The target was a nucleotidyltransferase from Bdellovibrionales.

Target sequence: MLLYQLVDKFQYEKIPFTLVGGYALALHGIVRATMDVDFVLNLKLEDYQKAETALASLGLQPRIPVRAQDIIQFRKEYIEERNLIAWSFVDFKDPSRQVDILITKNLKDLDVVKISVAGRRIPVASLKELLKMKLESNRPQDQIDILRIKEVLNEKK

Starting minibinder: NDGLTPDEREFLYLKDRFESRNAYYYDALENPKSKEDRRRIEDELFKEFGEHWEEKDEFFRRLAQ

In silico complex, binder last:
Amino acid sequence: MLLYQLVDKFQYEKIPFTLVGGYALALHGIVRATMDVDFVLNLKLEDYQKAETALASLGLQPRIPVRAQDIIQFRKEYIEERNLIAWSFVDFKDPSRQVDILITKNLKDLDVVKISVAGRRIPVASLKELLKMKLESNRPQDQIDILRIKEVLNEKK
Amino acid sequence: NDGLTPDEREFLYLKDRFESRNAYYYDALENPKSKEDRRRIEDELFKEFGEHWEEKDEFFRRLAQ
């Protein structure tokens, strides 16, 4: 399973990260089909470079030919002028293996919890952080997720 | 490439073309002649991949289904 390969690789290489997106919702008990693994890293060149190398070792290549240095140096321009939300990676031998690194967020600003699954302690953005992200994006699927997150948050109280 | 469906064969063709374009842009962005040249290369990159990336991304999604 690609998610577990990525978690193991990033933890072995000591790359700080958190899981966000659909897999993060699934680990919080909000089940939905997803193929993409979504990570947030610190906005630091070293962390982005380590991630680039780690993903390459798993056969994952950038969907667009930009480097970690380009992302960090030109991040604001890429977001604001090019509408780039994620630095995406894909295995061209197996298109089901896809990874997005969200460049619009910084790990240091997120509330992260650890979730135990499959013998692993996976860093996952809190439900409150995931709700905030869904409210910002507001796609049709996000409306369904927003309602389910709110239900789970209300049950905790 | 024996045992491949027509869709799998088309995917491999598109993948090969995509990888060769990536190599070009990696080299061009690593060795720009000026700040203006880098901007021009980036304009070409985001235009080319924006136009073809949406179509290729849809193709990858269908293959993964």

Every structure and every effect on binding described here was computed, and none was measured in the laboratory.

## R38T

We begin in the binder's second helix, where R38T weakened predicted binding. A long, positively charged side chain gave way to a short, branched one. Neither version could be placed reliably on the target, so no particular contact could be blamed. The starting design remained the incumbent, our best design so far.

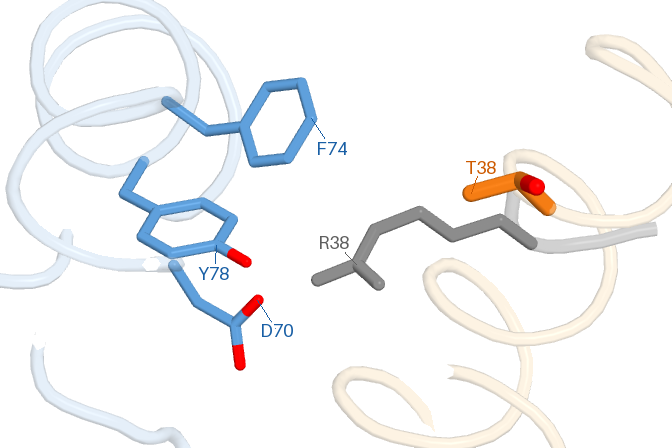
R38T is shown with the old side chain in gray, the new one in orange, and target residues D70, F74 and Y78 in blue. In every panel, a dashed line is a polar contact in that particular model; some don't hold up in repeat predictions, and the text doesn't count them.

## F11I

Over in the binder's first helix, F11I left predicted affinity about where it was. Isoleucine kept the position hydrophobic while giving up the aromatic ring. The binding geometry stayed uncertain, and the mutation was not kept.

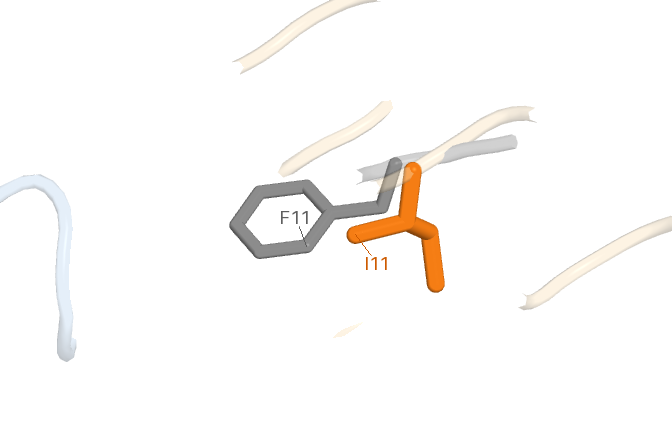
F11I is shown with the old binder laid onto the new pose and no target residue near enough to draw.

## F18T

Two turns along that helix, F18T made little difference to predicted binding. Trading a large aromatic group for a small polar one was a substantial chemical change, but without a dependable pose it said little about the position's role. The binder retained F18.

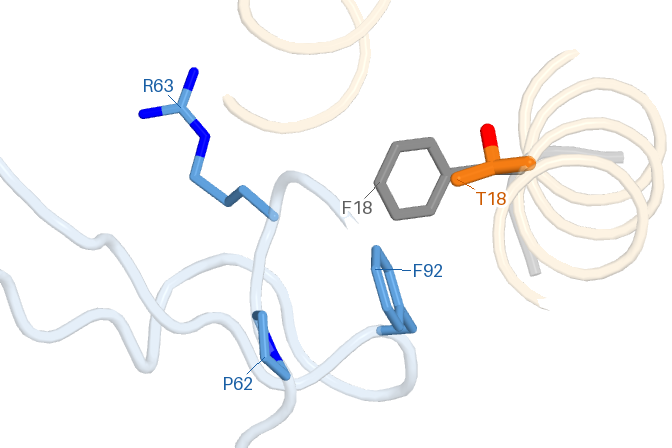
F18T appears with target residues P62, R63 and F92.

## F18L

At the same site, F18L also left predicted affinity level with the incumbent's. Leucine preserved more hydrophobic bulk than threonine had, yet neither settled the binder onto the target.

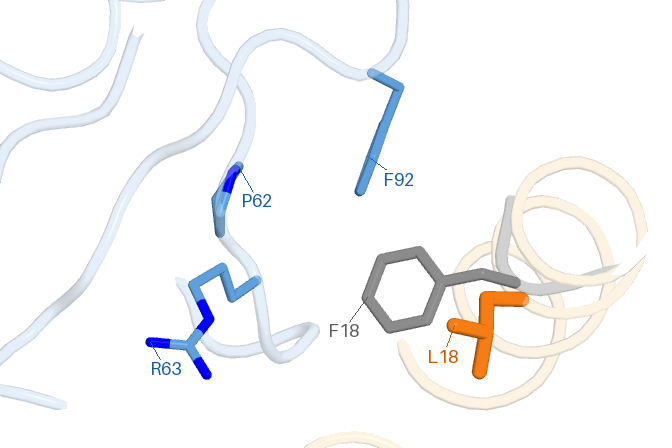
This view shows F18L alongside target residues P62, R63 and F92.

## Y26V

With Y26V, farther along the first helix, predicted binding was essentially unchanged. Valine removed both the ring and the hydroxyl of the binder's tyrosine. The placement was too uncertain to say what either had touched, and tyrosine stayed.

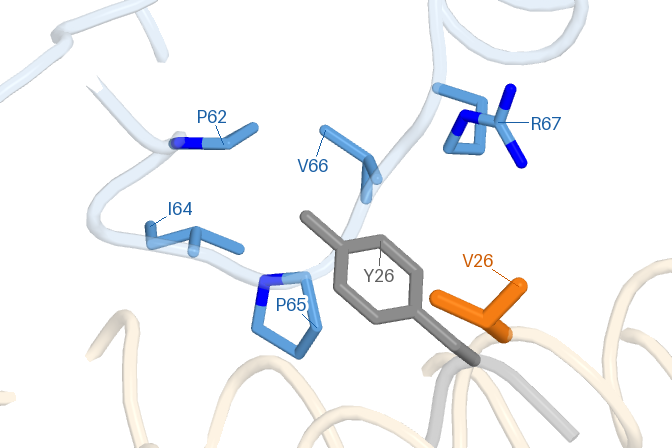
Y26V is drawn with target residues P62, I64, P65, V66 and R67.

## E42Y

The E42Y mutant carried a tyrosine in the second helix, and its predicted affinity fell. A negative charge was gone and a bulky ring had taken its place. With no trustworthy pose on either side, contacts could not explain the loss, and the incumbent stood.

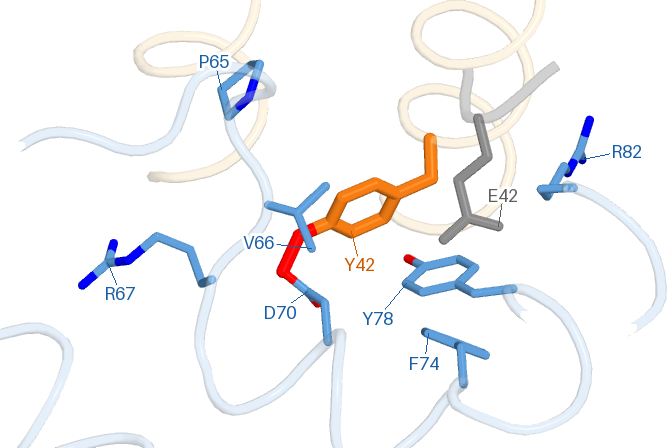
E42Y appears among target residues including P65, D70, F74, Y78 and R82.

## L45V

One turn later, L45V had no appreciable effect on predicted binding. Valine is shorter than leucine and generally less comfortable in a helix, but no cost showed while the binder's position was unresolved. Leucine was retained.

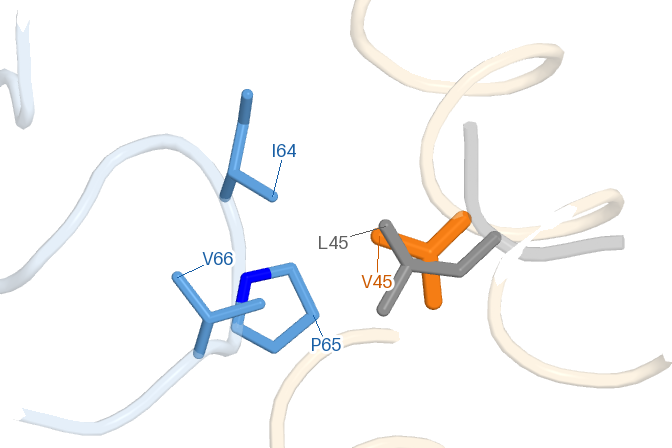
L45V is shown beside target residues I64, P65 and V66.

## F11V

Back in the first helix, F11V held predicted affinity steady. Like isoleucine before it, valine offered a smaller, branched hydrophobic group and left the docking ill defined. It was not carried forward.

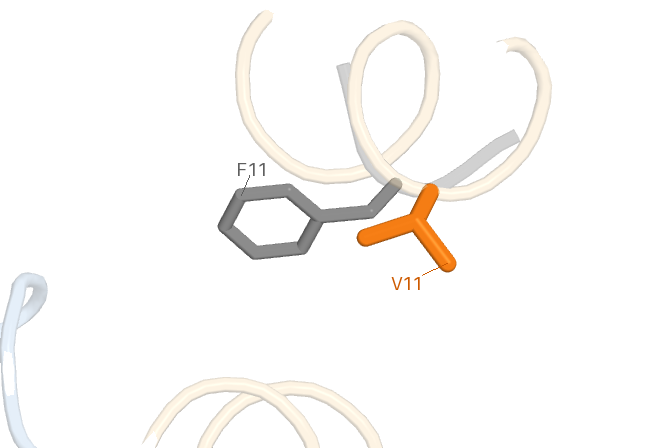
F11V is shown with the old binder superimposed on the new pose and no target residue within drawing range.

## E19I

Next came E19I, and predicted binding stayed much the same. Replacing an acid with isoleucine made the first helix greasier, but that did not produce a well-defined complex. The starting design was still the incumbent.

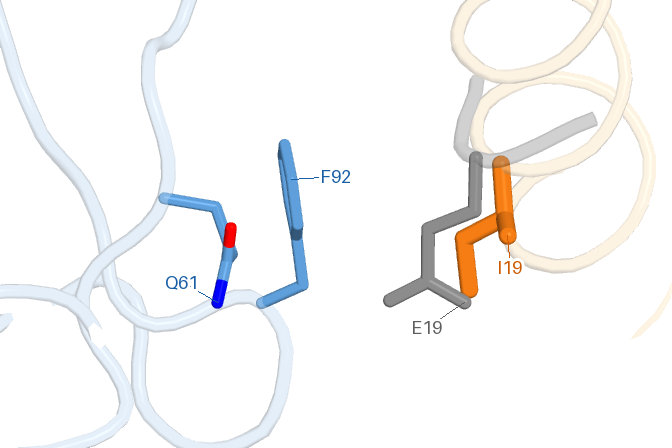
E19I appears with target residues Q61 and F92.

## D57N

Late in the second helix, D57N neither raised nor lowered predicted affinity noticeably. Asparagine removed the charge while keeping nearly the same shape. No contacts could be assigned with confidence, and the binder kept its aspartate.

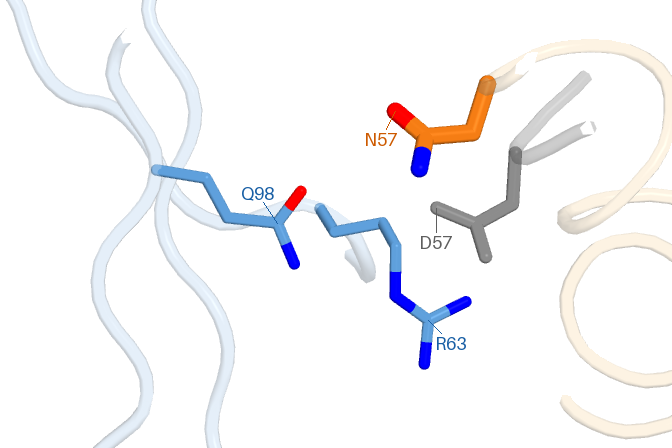
D57N is drawn alongside target residues R63 and Q98.

## N22S

With N22S in the first helix, predicted binding became far stronger. The binder now took up a well-defined pose, with its S22 resting against P65 in a target loop. Perhaps the smaller side chain let the helix sit closer to that rigid proline ring, although there was no reliable earlier pose for comparison. This mutant became the incumbent.

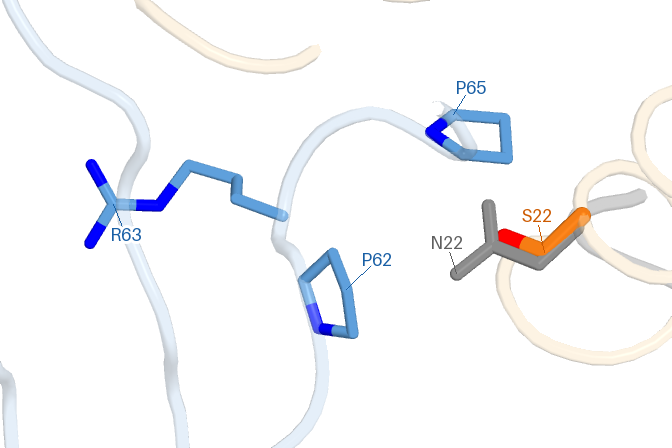
N22S is shown with target residues P62, R63 and P65.

## E42L

On that background, E42L in the second helix raised predicted affinity. The binder's glutamate had leaned on target Y78 and hydrogen-bonded to it, but it also lay near the negative charge of target E77. Leucine gave up the hydrogen bond, kept the packing and presumably relieved the repulsion. Remember that tyrosine had removed the charge too and fared worse, so size or shape may also have mattered, though that mutant had a different background.

Elsewhere, binder F11 met target P95, and binder F18 met target P62 and P65. Binder S22, L45 and F60 lost their respective contacts with target P65, V66 and F92. L42 was carried forward with S22.

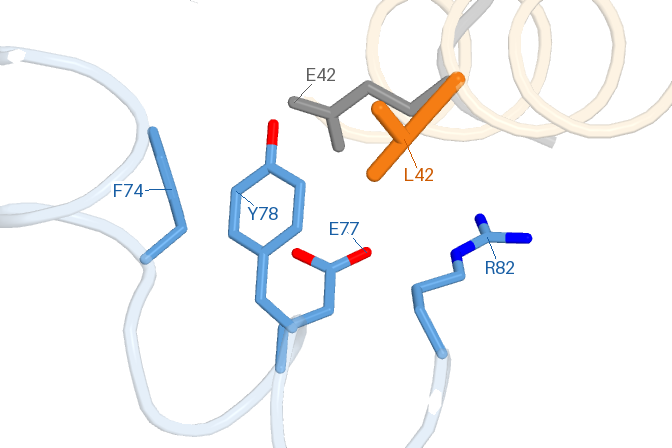
E42L appears among target residues F74, E77, Y78 and R82.

## H52F

Farther down the second helix, H52F produced a large rise in predicted affinity. Histidine had made no consistent contact with the target, whereas phenylalanine lay against F92 in a target loop. A nonpolar ring was plausibly the better partner for that aromatic side chain.

The binder also gathered around this loop: its L14 touched target F92, its K56 hydrogen-bonded to that residue's backbone, and its F11 moved from target P95 to K93. Binder F18 let go of target P62 and P65. The new incumbent carried S22, L42 and F52.

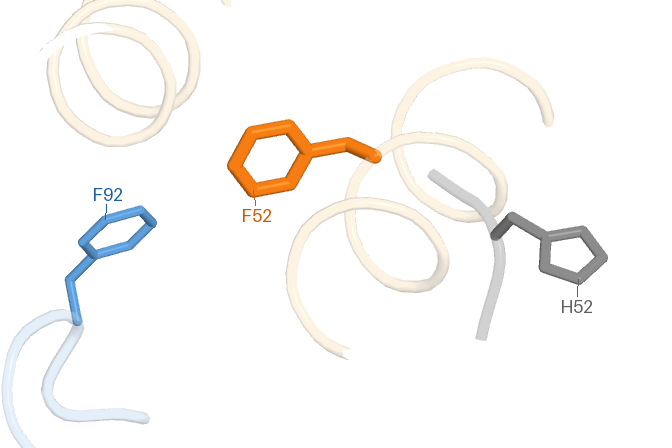
H52F is shown beside target F92, with the old binder laid onto the new pose.

## R38Y

Returning to position 38 of the second helix, R38Y left predicted binding about as strong as before. Arginine had formed salt bridges with D70 and E77 on a target helix while lying against target F74. Tyrosine kept that packing and hydrogen-bonded to target D70 and Y78, apparently making up for the lost charge pairs. The incumbent kept its arginine.

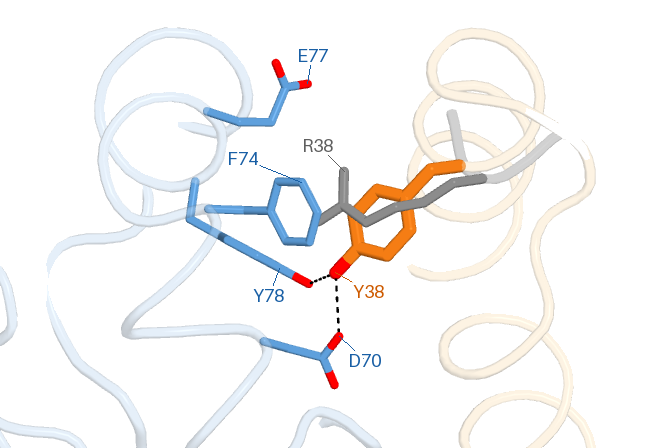
R38Y is drawn with target residues D70, F74, E77 and Y78.

## D43Q

For D43Q, in the same helix, predicted affinity hardly moved. The binder's aspartate had made a salt bridge with target R82, which the neutral glutamine only grazed. Meanwhile, binder F46 picked up a contact with target L84. Either the bridge contributed little or the new packing offset its loss, and the mutation was not kept.

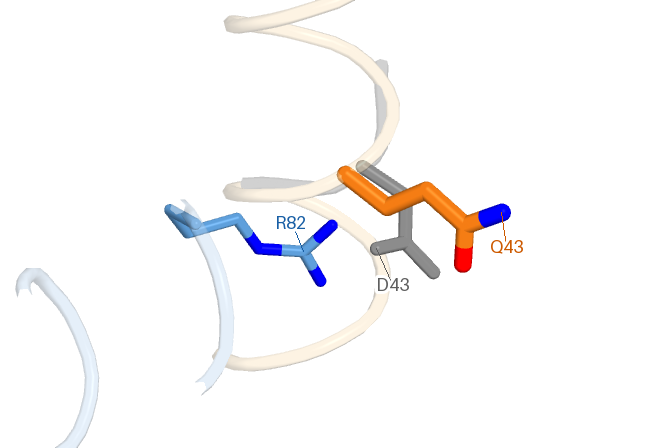
D43Q appears next to target R82.

## K56R

Toward the end of the second helix, K56R gave about the same predicted binding. Like lysine, arginine rested on target F92 and hydrogen-bonded to its backbone. It also bonded to the backbone of target D91 and touched target P95. Notice that these extra contacts brought no clear benefit, so lysine stayed.

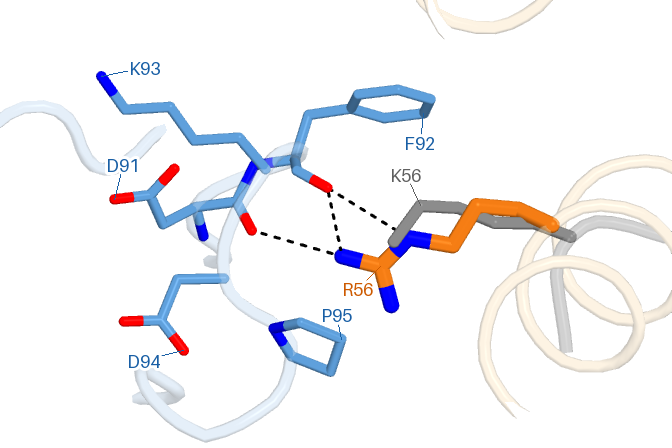
K56R is shown with target residues D91, F92, K93, D94 and P95.

## K56F

K56F put a ring at that position, and predicted affinity was again unchanged. Phenylalanine could not make the backbone hydrogen bond, but it nestled against target F92 and P95. Binder F11 lost touch with target K93, as did binder L14 with target F92. The hydrogen bond thus seemed replaceable, with packing against target F92 common to all three side chains. The incumbent held.

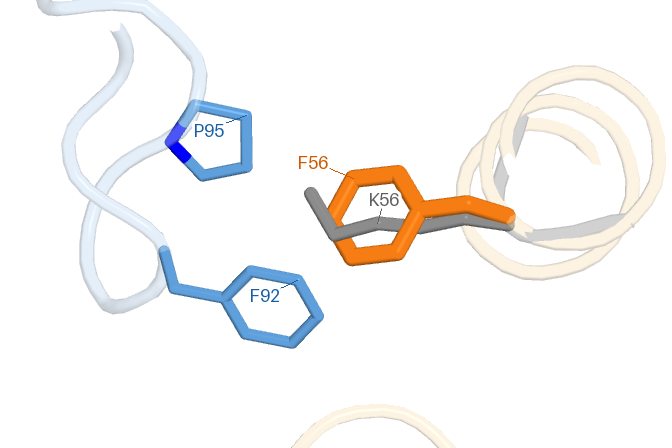
K56F appears beside target residues F92 and P95.

## R38V

With R38V in the second helix, predicted binding was far weaker. Valine still touched target F74, but the salt bridges to target D70 and E77 were gone, and a new contact between binder F46 and target L84 did not compensate. Since tyrosine had been tolerated while threonine had not, the position seemed to need both length and a polar tip. Arginine remained.

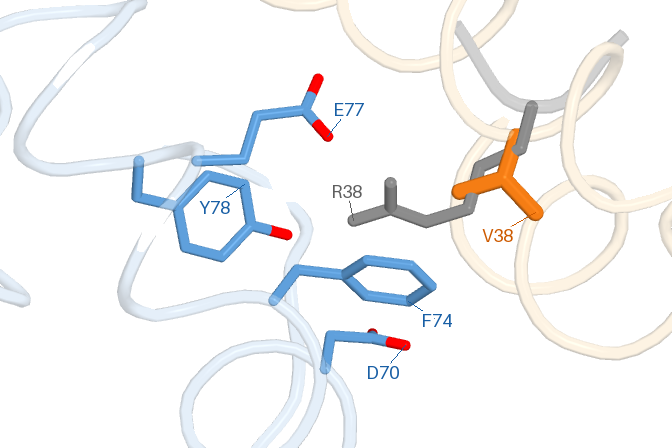
R38V is drawn among target residues D70, F74, E77 and Y78.

## S22N

S22N restored the starting residue in the first helix, and predicted affinity fell. In this comparison both serine and asparagine lay against target P65, so the contacts did not explain the difference. A preference for the smaller residue would fit the results in both directions, and serine was retained.

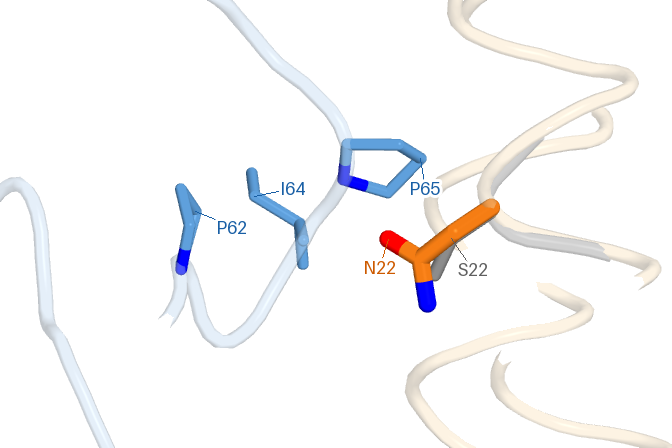
S22N is shown with target residues P62, I64 and P65.

## What the predictions favored

The best design of the series combined N22S, E42L and H52F, and it had a confidently modelled interface and far stronger predicted binding than the start.

Its sequence was: NDGLTPDEREFLYLKDRFESRSAYYYDALENPKSKEDRRRILDELFKEFGEFWEEKDEFFRRLAQ

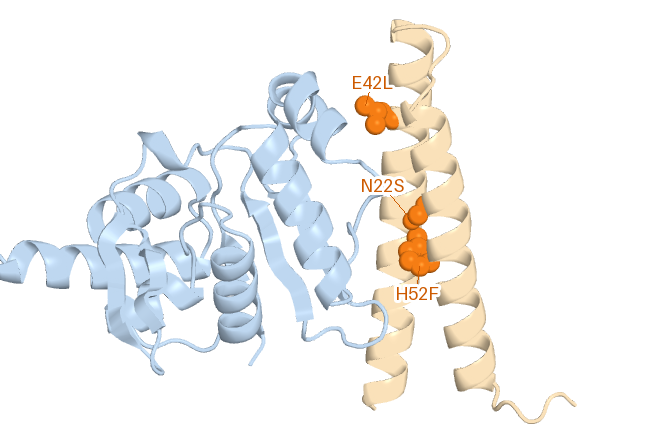
The whole final complex is shown with the target in pale blue, the binder in pale orange, and the side chains changed by N22S, E42L and H52F as orange spheres.

So what did this target want from a binder? At the loop around target F92, the predictions favored nonpolar packing, notably phenylalanine over histidine at binder position 52. Binder F11, L14, K15, F18, W53 and K56 also contacted that target residue, and position 56 accepted lysine, arginine or phenylalanine about equally.

Around target I64 and P65, they favored a small serine at binder position 22, amid packing from binder Y25, Y26, L45, F46 and F49. Nearby, binder W53 hydrogen-bonded to the backbone of target R63. These supporting residues, like binder F11 and F18, were either never varied or varied only while the pose was uncertain, so their preferences remained open.

Along the target helix bearing D70, E77 and Y78, the predictions favored leucine at binder position 42 and a long, hydrogen-bonding side chain at 38, either arginine or tyrosine. The salt bridge from binder D43 to target R82 appeared dispensable. The binder residues to avoid, by these predictions, were short branched ones at 38, asparagine at 22, histidine at 52, and glutamate or, less certainly, tyrosine at 42.